# Substitutions in an antibody Fv against a heavy-metal-associated domain

The target was a heavy-metal-associated domain-containing protein from the DPANN group.

Target sequence: MKKIELNIKGMHCKSCVMVIKDALTEHEGIKDAEVDLKKGKATVLYDEKLIDAAKIENIISKEGYEAKLLK

Starting Fv, with heavy (HC) and light (LC) chains each numbered sequentially: VH: EVQLVESGGGLVQPGGSLRLSCVASGFTFSSYEMNWVRQAPGKGLEWLSYITSSGDKSYYADSVKGRFTISRDNAKNSMYLQMNSLRAEDTAVYYCVRQHRKRVSGGWADLFDSWGQGTLVTVSS VL: DIVMTQSPLSLPVTPGEPASISCRSSQSLLALGTNYLDWYLQKPGQSPQLLIYLASNLQSGVPDRFSGSGSGTDFTLKISRVEAEDVGVYYCMQNLDRRTFGQGTRLEIK

The predicted pose of the binder on its target:
């Protein structure tokens, strides 16, 4: 189980937060996600045996937001 | 009504093999992750293995890794556990367990909300 | 693996009296504001059944005399008034990473 942070551009409202959180947590490898509208960040708790960070970025990008993994 | 029915248990010698089956009904089987959990006689519960809803990924407890293989056939509403190189310490009741991922207040839960009745595997000379 | 330790291992109780079961984890189960600790009851001759999930949430159909509390590494299951149907073995389980169970607490009527 790992935890990562991503910067997200294009979030402007609470509905954007829920869309991103729902899209992430629908994947079986994602335990939970926390999305902060004001900071433009997502924190994702995930099972590295089931999903990787590149896939997590892709999930957010498919919803129409720019996502970048924080190091 | 959610039902999980295990079968395939029995008496087997050390080093032998068995294949357990679990037949599901009363829910959309292909939408749920599944697990195997065992309980040695008079002992506690031990989680053994997990499989994704599609069956494309699985993983195991260290105690059975390399000897046991979980699989599923969603067209038959069935899950399986292939057990190889069996040892005396594998003697247990084996449970088929549904994992239900649901939205709850404040987050998400992964519930072991439905358990079969279990099938007994005895590994003895 | 995350080690789960229950106490007591045997709990004789008088009907109508409260009961309390402790569960401790070797690592914190708190992640993103959620405690990944579940409780199960195995009644005599039955399969385990879920009682409480995420430390404090009652599963549907579980009587409200059951409650769960705790955070991080220390968790408690309480029964406010024990009934005869509550007899069995209680297990805590961490649901954070590769599920592991406590040893079980056998609740008996004395």
């Amino acid at each position: 189980m790992k935890k990562i942070e991503l910067n997200i551009k294009g979030m402007h409202c609470k509905s954007c937060v829920m869309v991103i959180k729902d899209a992430l947590t629908e994947h079986e490898g994602i335990k939970d996600a926390e999305v902060d509208l004001k900071k433009g960040k997502a924190t994702v708790l995930y099972d590295e045996k089931l999903i990787d960070a590149a896939k997590i970025e892709n999930i957010i990008s498919k919803e129409g937001y720019e996502a970048k993994l924080l190091k | 009504e959610v039902q999980l029915v295990e079968s395939g248990g029995g008496l087997v010698q050390p080093g032998g093999s068995l294949r357990l089956s679990c037949v599901a009904s009363g829910f959309t089987f292909s939408s749920y992750e599944m697990n195997w959990v065992r309980q040695a006689p008079g002992k506690g519960l031990e989680w053994l293995s997990y499989i994704t809803s599609s069956g494309d990924k699985s993983y195991y407890a260290d105690s059975v890794k390399g000897r046991f293989t979980i699989s599923r056939d969603n067209a038959k509403n069935s899950m399986y556990l292939q057990m190889n190189s069996l040892r005396a310490e594998d003697t247990a009741v084996y449970y088929c367990v549904r994992q239900h991922r649901k939205r709850v207040s404040g987050g998400w839960a992964d519930l072991f909300d439905s358990w079969g009745q279990g099938t007994l595997v005895t590994v003895s000379s | 693996d995350i080690v789960m330790t229950q106490s007591p291992l045997s709990l004789p109780v008088t009907p109508g009296e409260p009961a309390s079961i402790s569960c401790r984890s070797s690592q914190s189960l708190l992640a993103l504001g959620t405690n990944y600790l579940d409780w199960y009851l195995q009644k005599p001759g039955q399969s385990p059944q879920l009682l409480i999930y995420l430390a404090s949430n009652l599963q549907s159909g579980v009587p409200d005399r059951f409650s769960g509390s705790g955070s991080g590494t220390d968790f408690t299951l309480k029964i406010s008034r024990v009934e005869a149907e509550d007899v069995g073995v209680y297990y805590c389980m961490q649901n954070l990473d590769r599920r592991t169970f406590g040893q079980g607490t056998r609740l008996e009527i004395k």

All structures, and the effect of every substitution, were inferred from computational predictions rather than measured.

## The HC loops and the LC face

In the HC Y59D+R101K variant, the binder's predicted hold on the target was stronger than the starting design's. HC Y59 had hydrogen-bonded to target D47 and rested against target K49 and L50. The aspartate formed a salt bridge with K49 instead, although it sat near the like-charged D47. HC R101 had hydrogen-bonded to the target backbone at T25, I30 and K31, whereas the lysine kept the T25 bond and lay against target E26. The new charge pair may have helped, but neither substitution was tested alone. This variant became the running best.

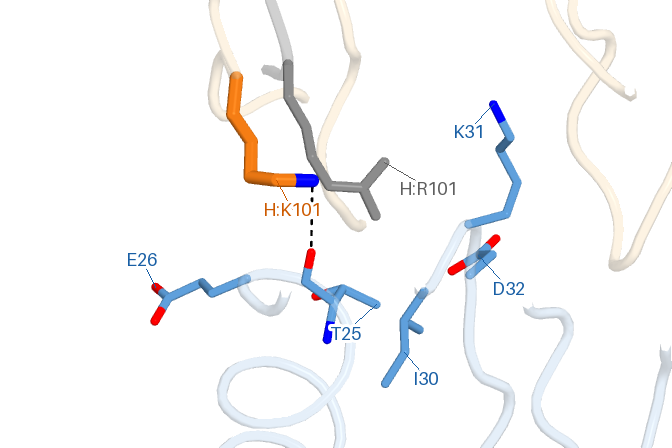
HC R101K, with the old side chain in gray, the new one in orange, and target T25, E26, I30, K31 and D32 in blue. Only one of the repeated predictions is pictured each time, with dashes for its possible hydrogen bonds; a bond that most other predictions lack is treated as absent in the text.

LC Y36R pushed predicted binding downward. Like the tyrosine, the arginine lay against target K31, and it added a salt bridge to target D32. Elsewhere, HC D110 paired with target K31, HC G106 lost a backbone hydrogen bond to target K21, and HC D56 came near the like-charged target E28. A positive side chain may have been a poorer neighbor for K31 than an aromatic ring, despite the added salt bridges. The tyrosine stayed.

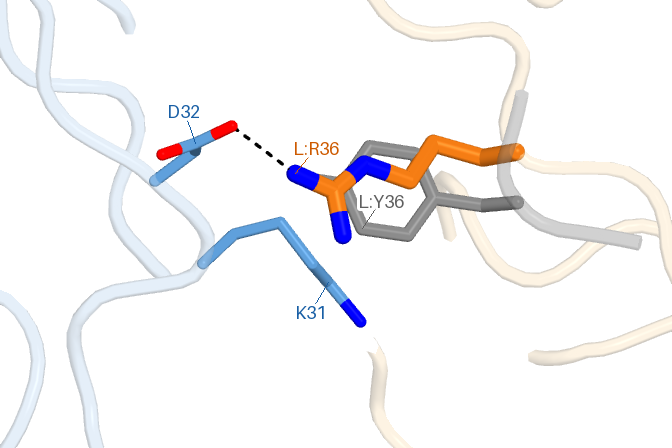
LC Y36R beside target K31 and D32.

For the HC K101V + LC L96W variant, binding was expected to be far weaker than the running best's. HC K101 had contacted target T25 and E26, while LC L96 had only grazed target M1, K31 and L45. The variant could not be placed reliably on the target, so there were no new contacts to read. Valine lacks lysine's reach and side-chain hydrogen bonding, and tryptophan may have crowded the interface. Either could have been responsible, and both were dropped.

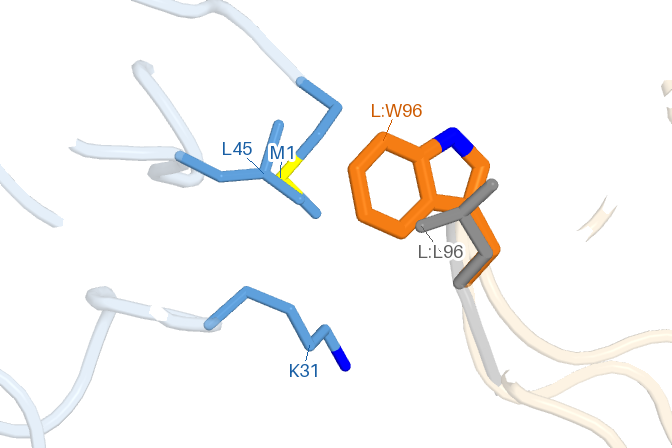
LC L96W, overlaid on the earlier design's pose, with target M1, K31 and L45.

Predicted binding after LC A31Y+T34S: reduced, tentatively. Both original residues had made only glancing contact with the target's strands. The tyrosine now settled against target L45 and the serine hydrogen-bonded to target D32, while HC W108 lost a hydrogen bond to target T25. These mostly favorable-looking changes did not explain the decline, and the pair was set aside.

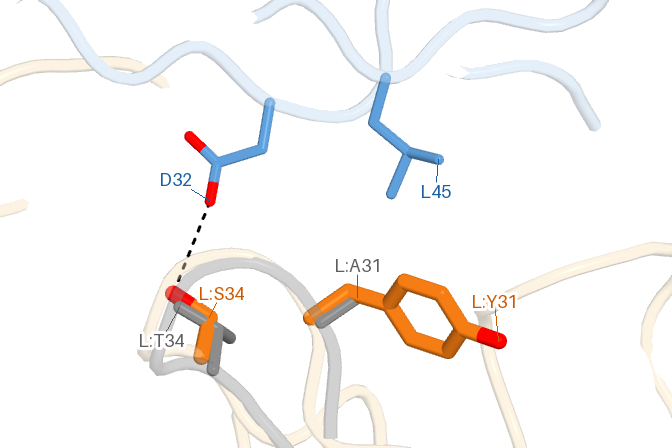
LC A31Y+T34S with target D32 and L45.

## Along the target's helix and strands

In the HC R103H variant, the modelled hold on the target was stronger. The arginine had no consistent partner in the running best, whereas the histidine hydrogen-bonded to target D22. LC T34 and Y36 also gained hydrogen bonds, to target D32 and the backbone of target K31 respectively, while HC K101 and W108 each lost one to target T25. The shorter, less flexible side chain may have suited this version of CDR-H3. HC R103H was carried forward.

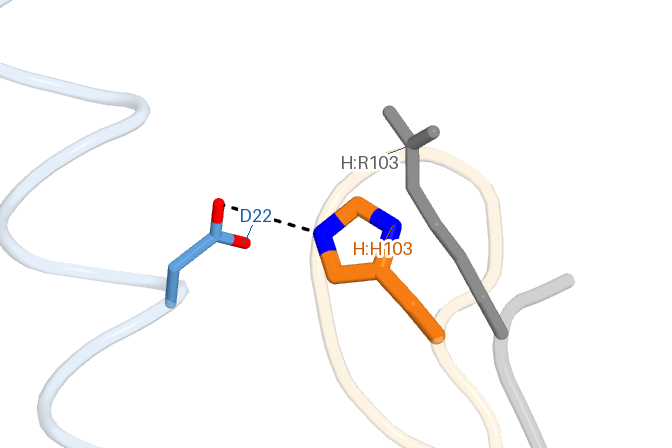
HC R103H beside target D22.

HC Y50R + LC L32Y moved predicted binding essentially nowhere. HC R50 kept the tyrosine's contact with target L50 and added a salt bridge to target D47. LC Y32 covered target D32, A33 and E34, as the leucine had, and reached T43 too. These gains may have been offset as HC K65 approached the like-charged target K49 and LC T34 lost its bond to target D32. The running best was unchanged.

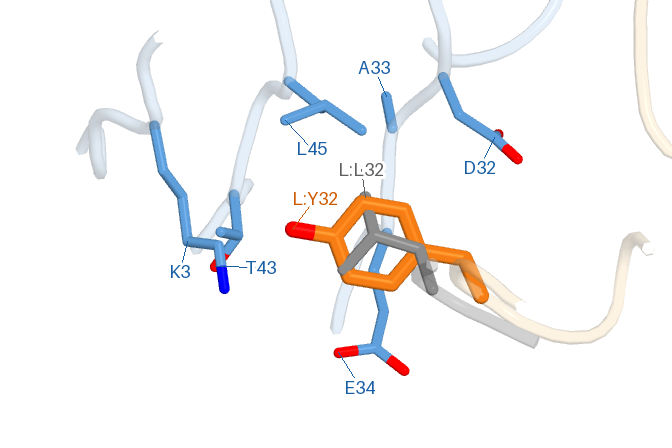
LC L32Y with target K3, D32, A33, E34, T43 and L45.

For the HC G106S+W108V variant, binding was expected to be stronger than the running best's. HC G106 had made a backbone hydrogen bond to target K21, and the serine found no lasting partner. HC W108 had spread across target D22, T25 and E26, of which the valine touched only T25. HC H103 now also leaned on T25.

With so many contacts lost, the gain had no obvious explanation. A smaller residue at HC 108 may have let the loop sit more comfortably against the helix, but the serine's share could not be separated. Both substitutions entered the running best.

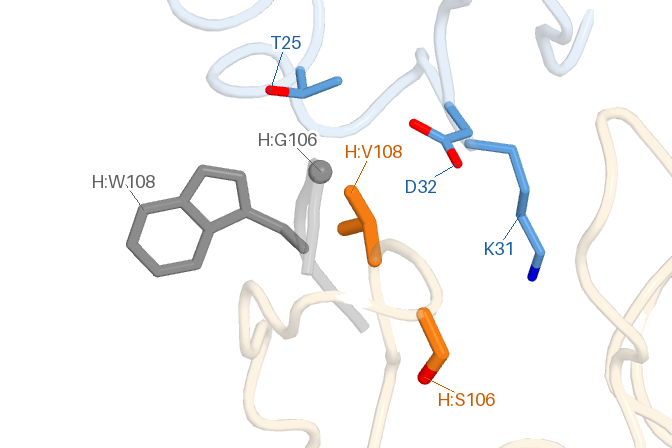
HC G106S+W108V, with the old binder overlaid on the new pose, near target T25, K31 and D32.

Computed binding after HC D110K: reduced, tentatively. The aspartate had formed a salt bridge with target K31. The lysine instead hydrogen-bonded to the backbone of target E28, and HC H103 no longer rested on target T25. Reversing the charge probably turned an attraction to K31 into a repulsion, which a backbone bond did not repay. HC D110 was retained.

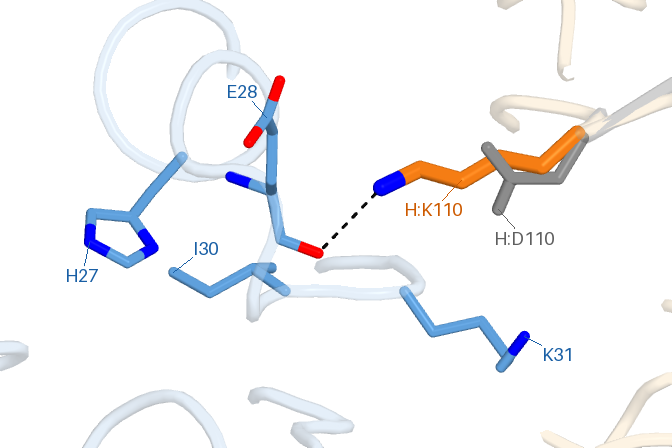
HC D110K with target H27, E28, I30 and K31.

## Around target E28 and L50

In the HC E33L+T52S variant, the binder's predicted hold was stronger. HC E33 had pressed against target E28, placing two negative charges together. The leucine kept that contact without the charge and also reached the nonpolar target L50. HC 52 only brushed E28 and L50, whether threonine or serine. Elsewhere, HC Y50 gained a hydrogen bond to target D47, HC H103 gained one to target T25, and HC D59 was no longer close to D47.

Replacing repulsion with hydrophobic contact seemed the likeliest reason, although no variant isolated the leucine. The pair was carried forward.

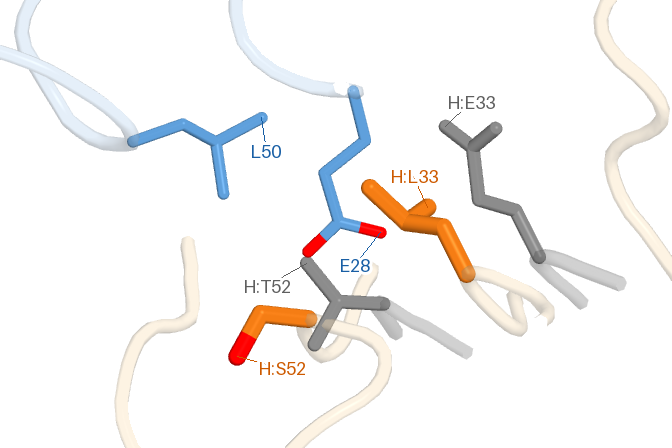
HC E33L+T52S beside target E28 and L50.

HC L33E + LC L32R pushed predicted binding sharply downward. HC L33 had touched target E28 and L50, and LC L32 had lain across target D32, A33 and T43. With both replaced, no dependable bound arrangement emerged. The glutamate presumably restored the repulsion with E28, but earlier designs had docked with it present. This suggested that the arginine, alone or in combination, contributed to the size of the loss. Both leucines stayed.

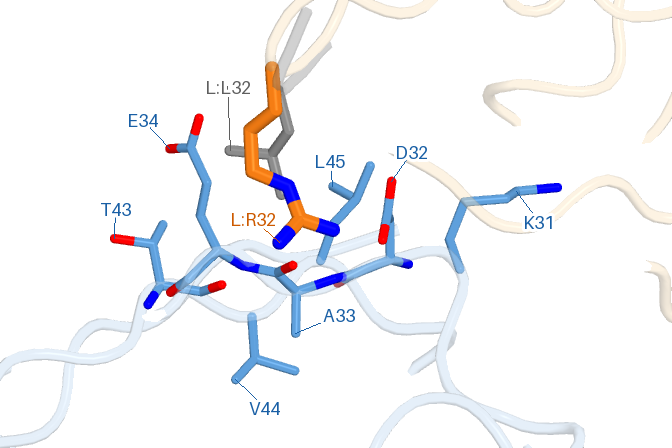
LC L32R, overlaid on the earlier design's pose, with target K31 to E34 and T43 to L45.

## CDR-H3, CDR-L3 and CDR-L1

For the HC H103W + LC L96S variant, expected binding was on par with the running best's. The tryptophan preserved the histidine's hydrogen bond and close contact with target T25 and extended to target E26. LC 96 remained marginal, with the serine just skimming target M1 and K31. LC L32 traded target D32 for L45, and LC D97 lost touch with M1. The larger ring brought no evident benefit in this pairing, and neither substitution was kept.

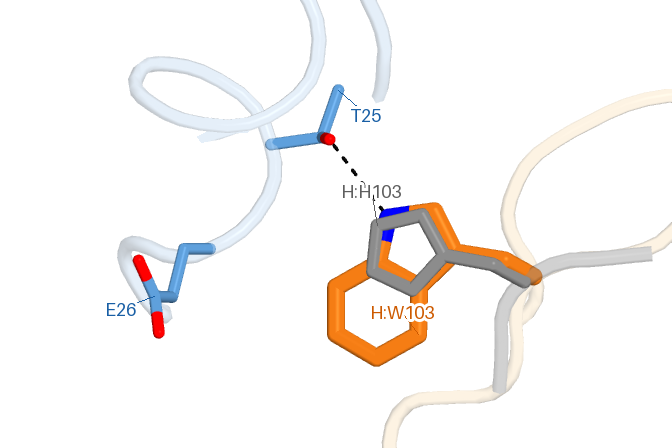
HC H103W beside target T25 and E26.

Predicted binding after LC D97Q: about unchanged, tentatively. The aspartate had rested against target M1, and the glutamine made no persistent contact. That contact at the target's N terminus therefore seemed to contribute little. The running best kept LC D97.

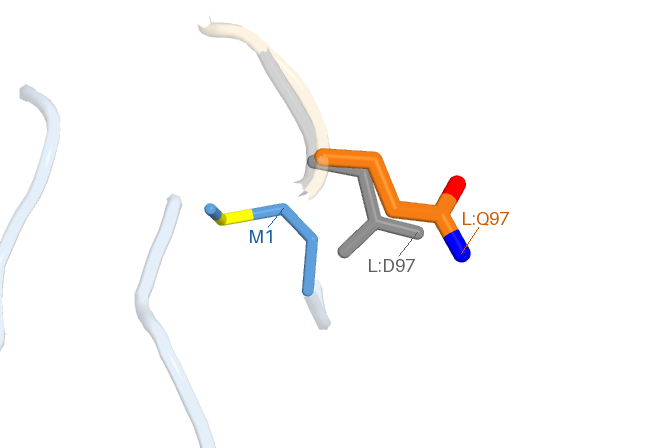
LC D97Q near target M1.

In the HC D110E + LC L32I variant, the modelled hold on the target was much the same. The glutamate maintained the salt bridge to target K31, suggesting that either acid could serve. The isoleucine kept target T43 but exchanged D32 and A33 for E34 and L45. HC K101 also gained hydrogen bonds to the target backbone at T25 and H27, with no net advantage. The pair was not adopted.

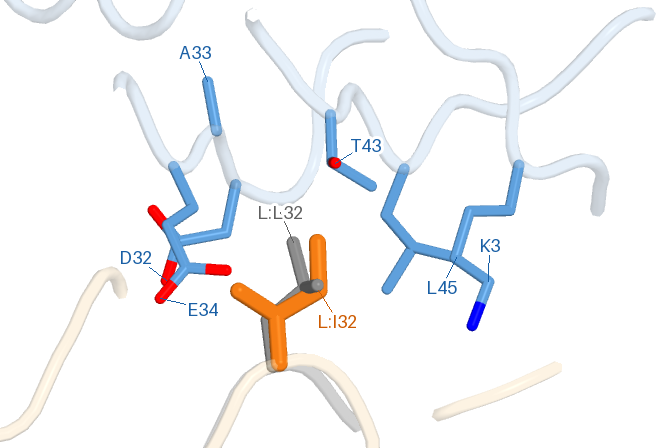
LC L32I with target K3, D32, A33, E34, T43 and L45.

HC H103R + LC L96F left predicted binding basically where it was. The arginine hydrogen-bonded to target T25 but lost the histidine's snug fit against it, while the phenylalanine made fuller contact with target M1 and L45 than the leucine had. Since histidine had earlier outperformed arginine, a loss and a gain may have cancelled. Alternatively, that preference may have faded once CDR-H3 changed. Neither substitution was carried forward.

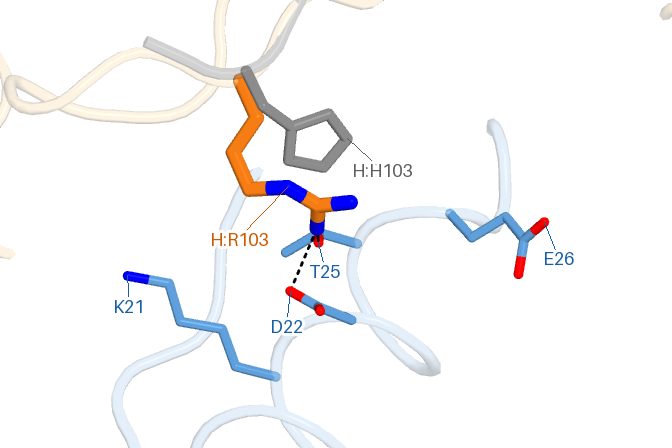
HC H103R with target K21, D22, T25 and E26.

For the HC K101R + LC L32M variant, binding was expected to roughly match the running best's. The arginine kept the lysine's contacts with target E28 and the I30 backbone, and added hydrogen bonds to the target backbone at T25 and H27. The methionine lay across target A33, E34, T43 and L45, giving up the leucine's contact with D32. Meanwhile, HC D110 lost its salt bridge to target K31 and HC V108 came away from target D32, possibly balancing the gains. The running best stood.

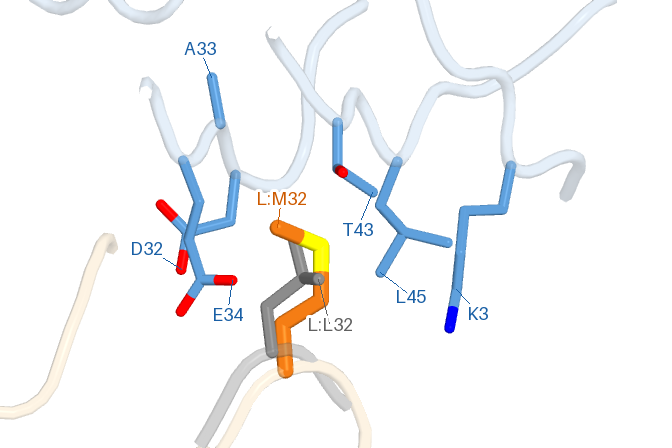
LC L32M with target K3, D32, A33, E34, T43 and L45.

## The whole interface

The overall best design carried HC E33L+T52S+Y59D+R101K+R103H+G106S+W108V and the original LC. It was predicted to bind far better than the start, with a confidently modelled interface.

Final sequence: VH: EVQLVESGGGLVQPGGSLRLSCVASGFTFSSYLMNWVRQAPGKGLEWLSYISSSGDKSDYADSVKGRFTISRDNAKNSMYLQMNSLRAEDTAVYYCVRQHKKHVSSGVADLFDSWGQGTLVTVSS VL: DIVMTQSPLSLPVTPGEPASISCRSSQSLLALGTNYLDWYLQKPGQSPQLLIYLASNLQSGVPDRFSGSGSGTDFTLKISRVEAEDVGVYYCMQNLDRRTFGQGTRLEIK

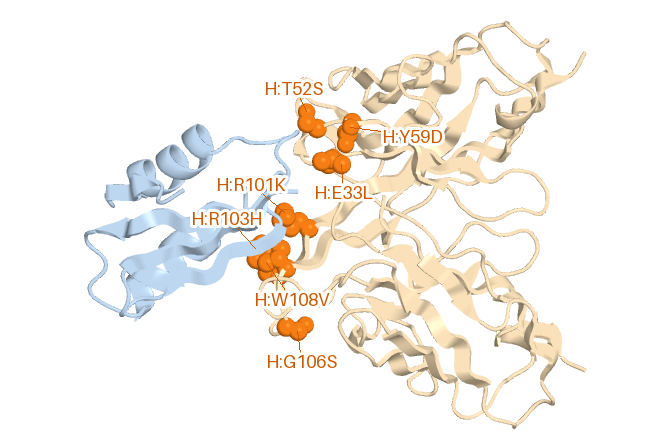
The whole final complex, with the target in pale blue, the binder in pale orange and the side chains that differ from the start as orange spheres.

At the target's loops, the predictions favored a nonpolar HC 33 between target E28 and L50, with HC S53 hydrogen-bonding to E28. HC Y50 and K57 also lay against L50, and an acid at HC 59 paired with target K49. In CDR-H3, they favored a long basic residue at HC 101 to reach the target backbone, a hydrogen-bonding ring at HC 103 and a compact HC 108 against target T25, and an acid at HC 110 facing target K31. Several of these preferences rested on paired substitutions.

On the strands, the predictions favored tyrosine at LC 36 against target K31, which LC N95 also hydrogen-bonded, and an uncharged LC 32, where leucine, isoleucine, methionine and tyrosine all appeared acceptable. They argued against positive charge at HC 110 or LC 36 and, less certainly, against an acid at HC 33, arginine at LC 32, and valine at HC 101 combined with tryptophan at LC 96. Extra contacts often brought no predicted gain, and compatible charge around target E28 and K31 appeared the more useful guide.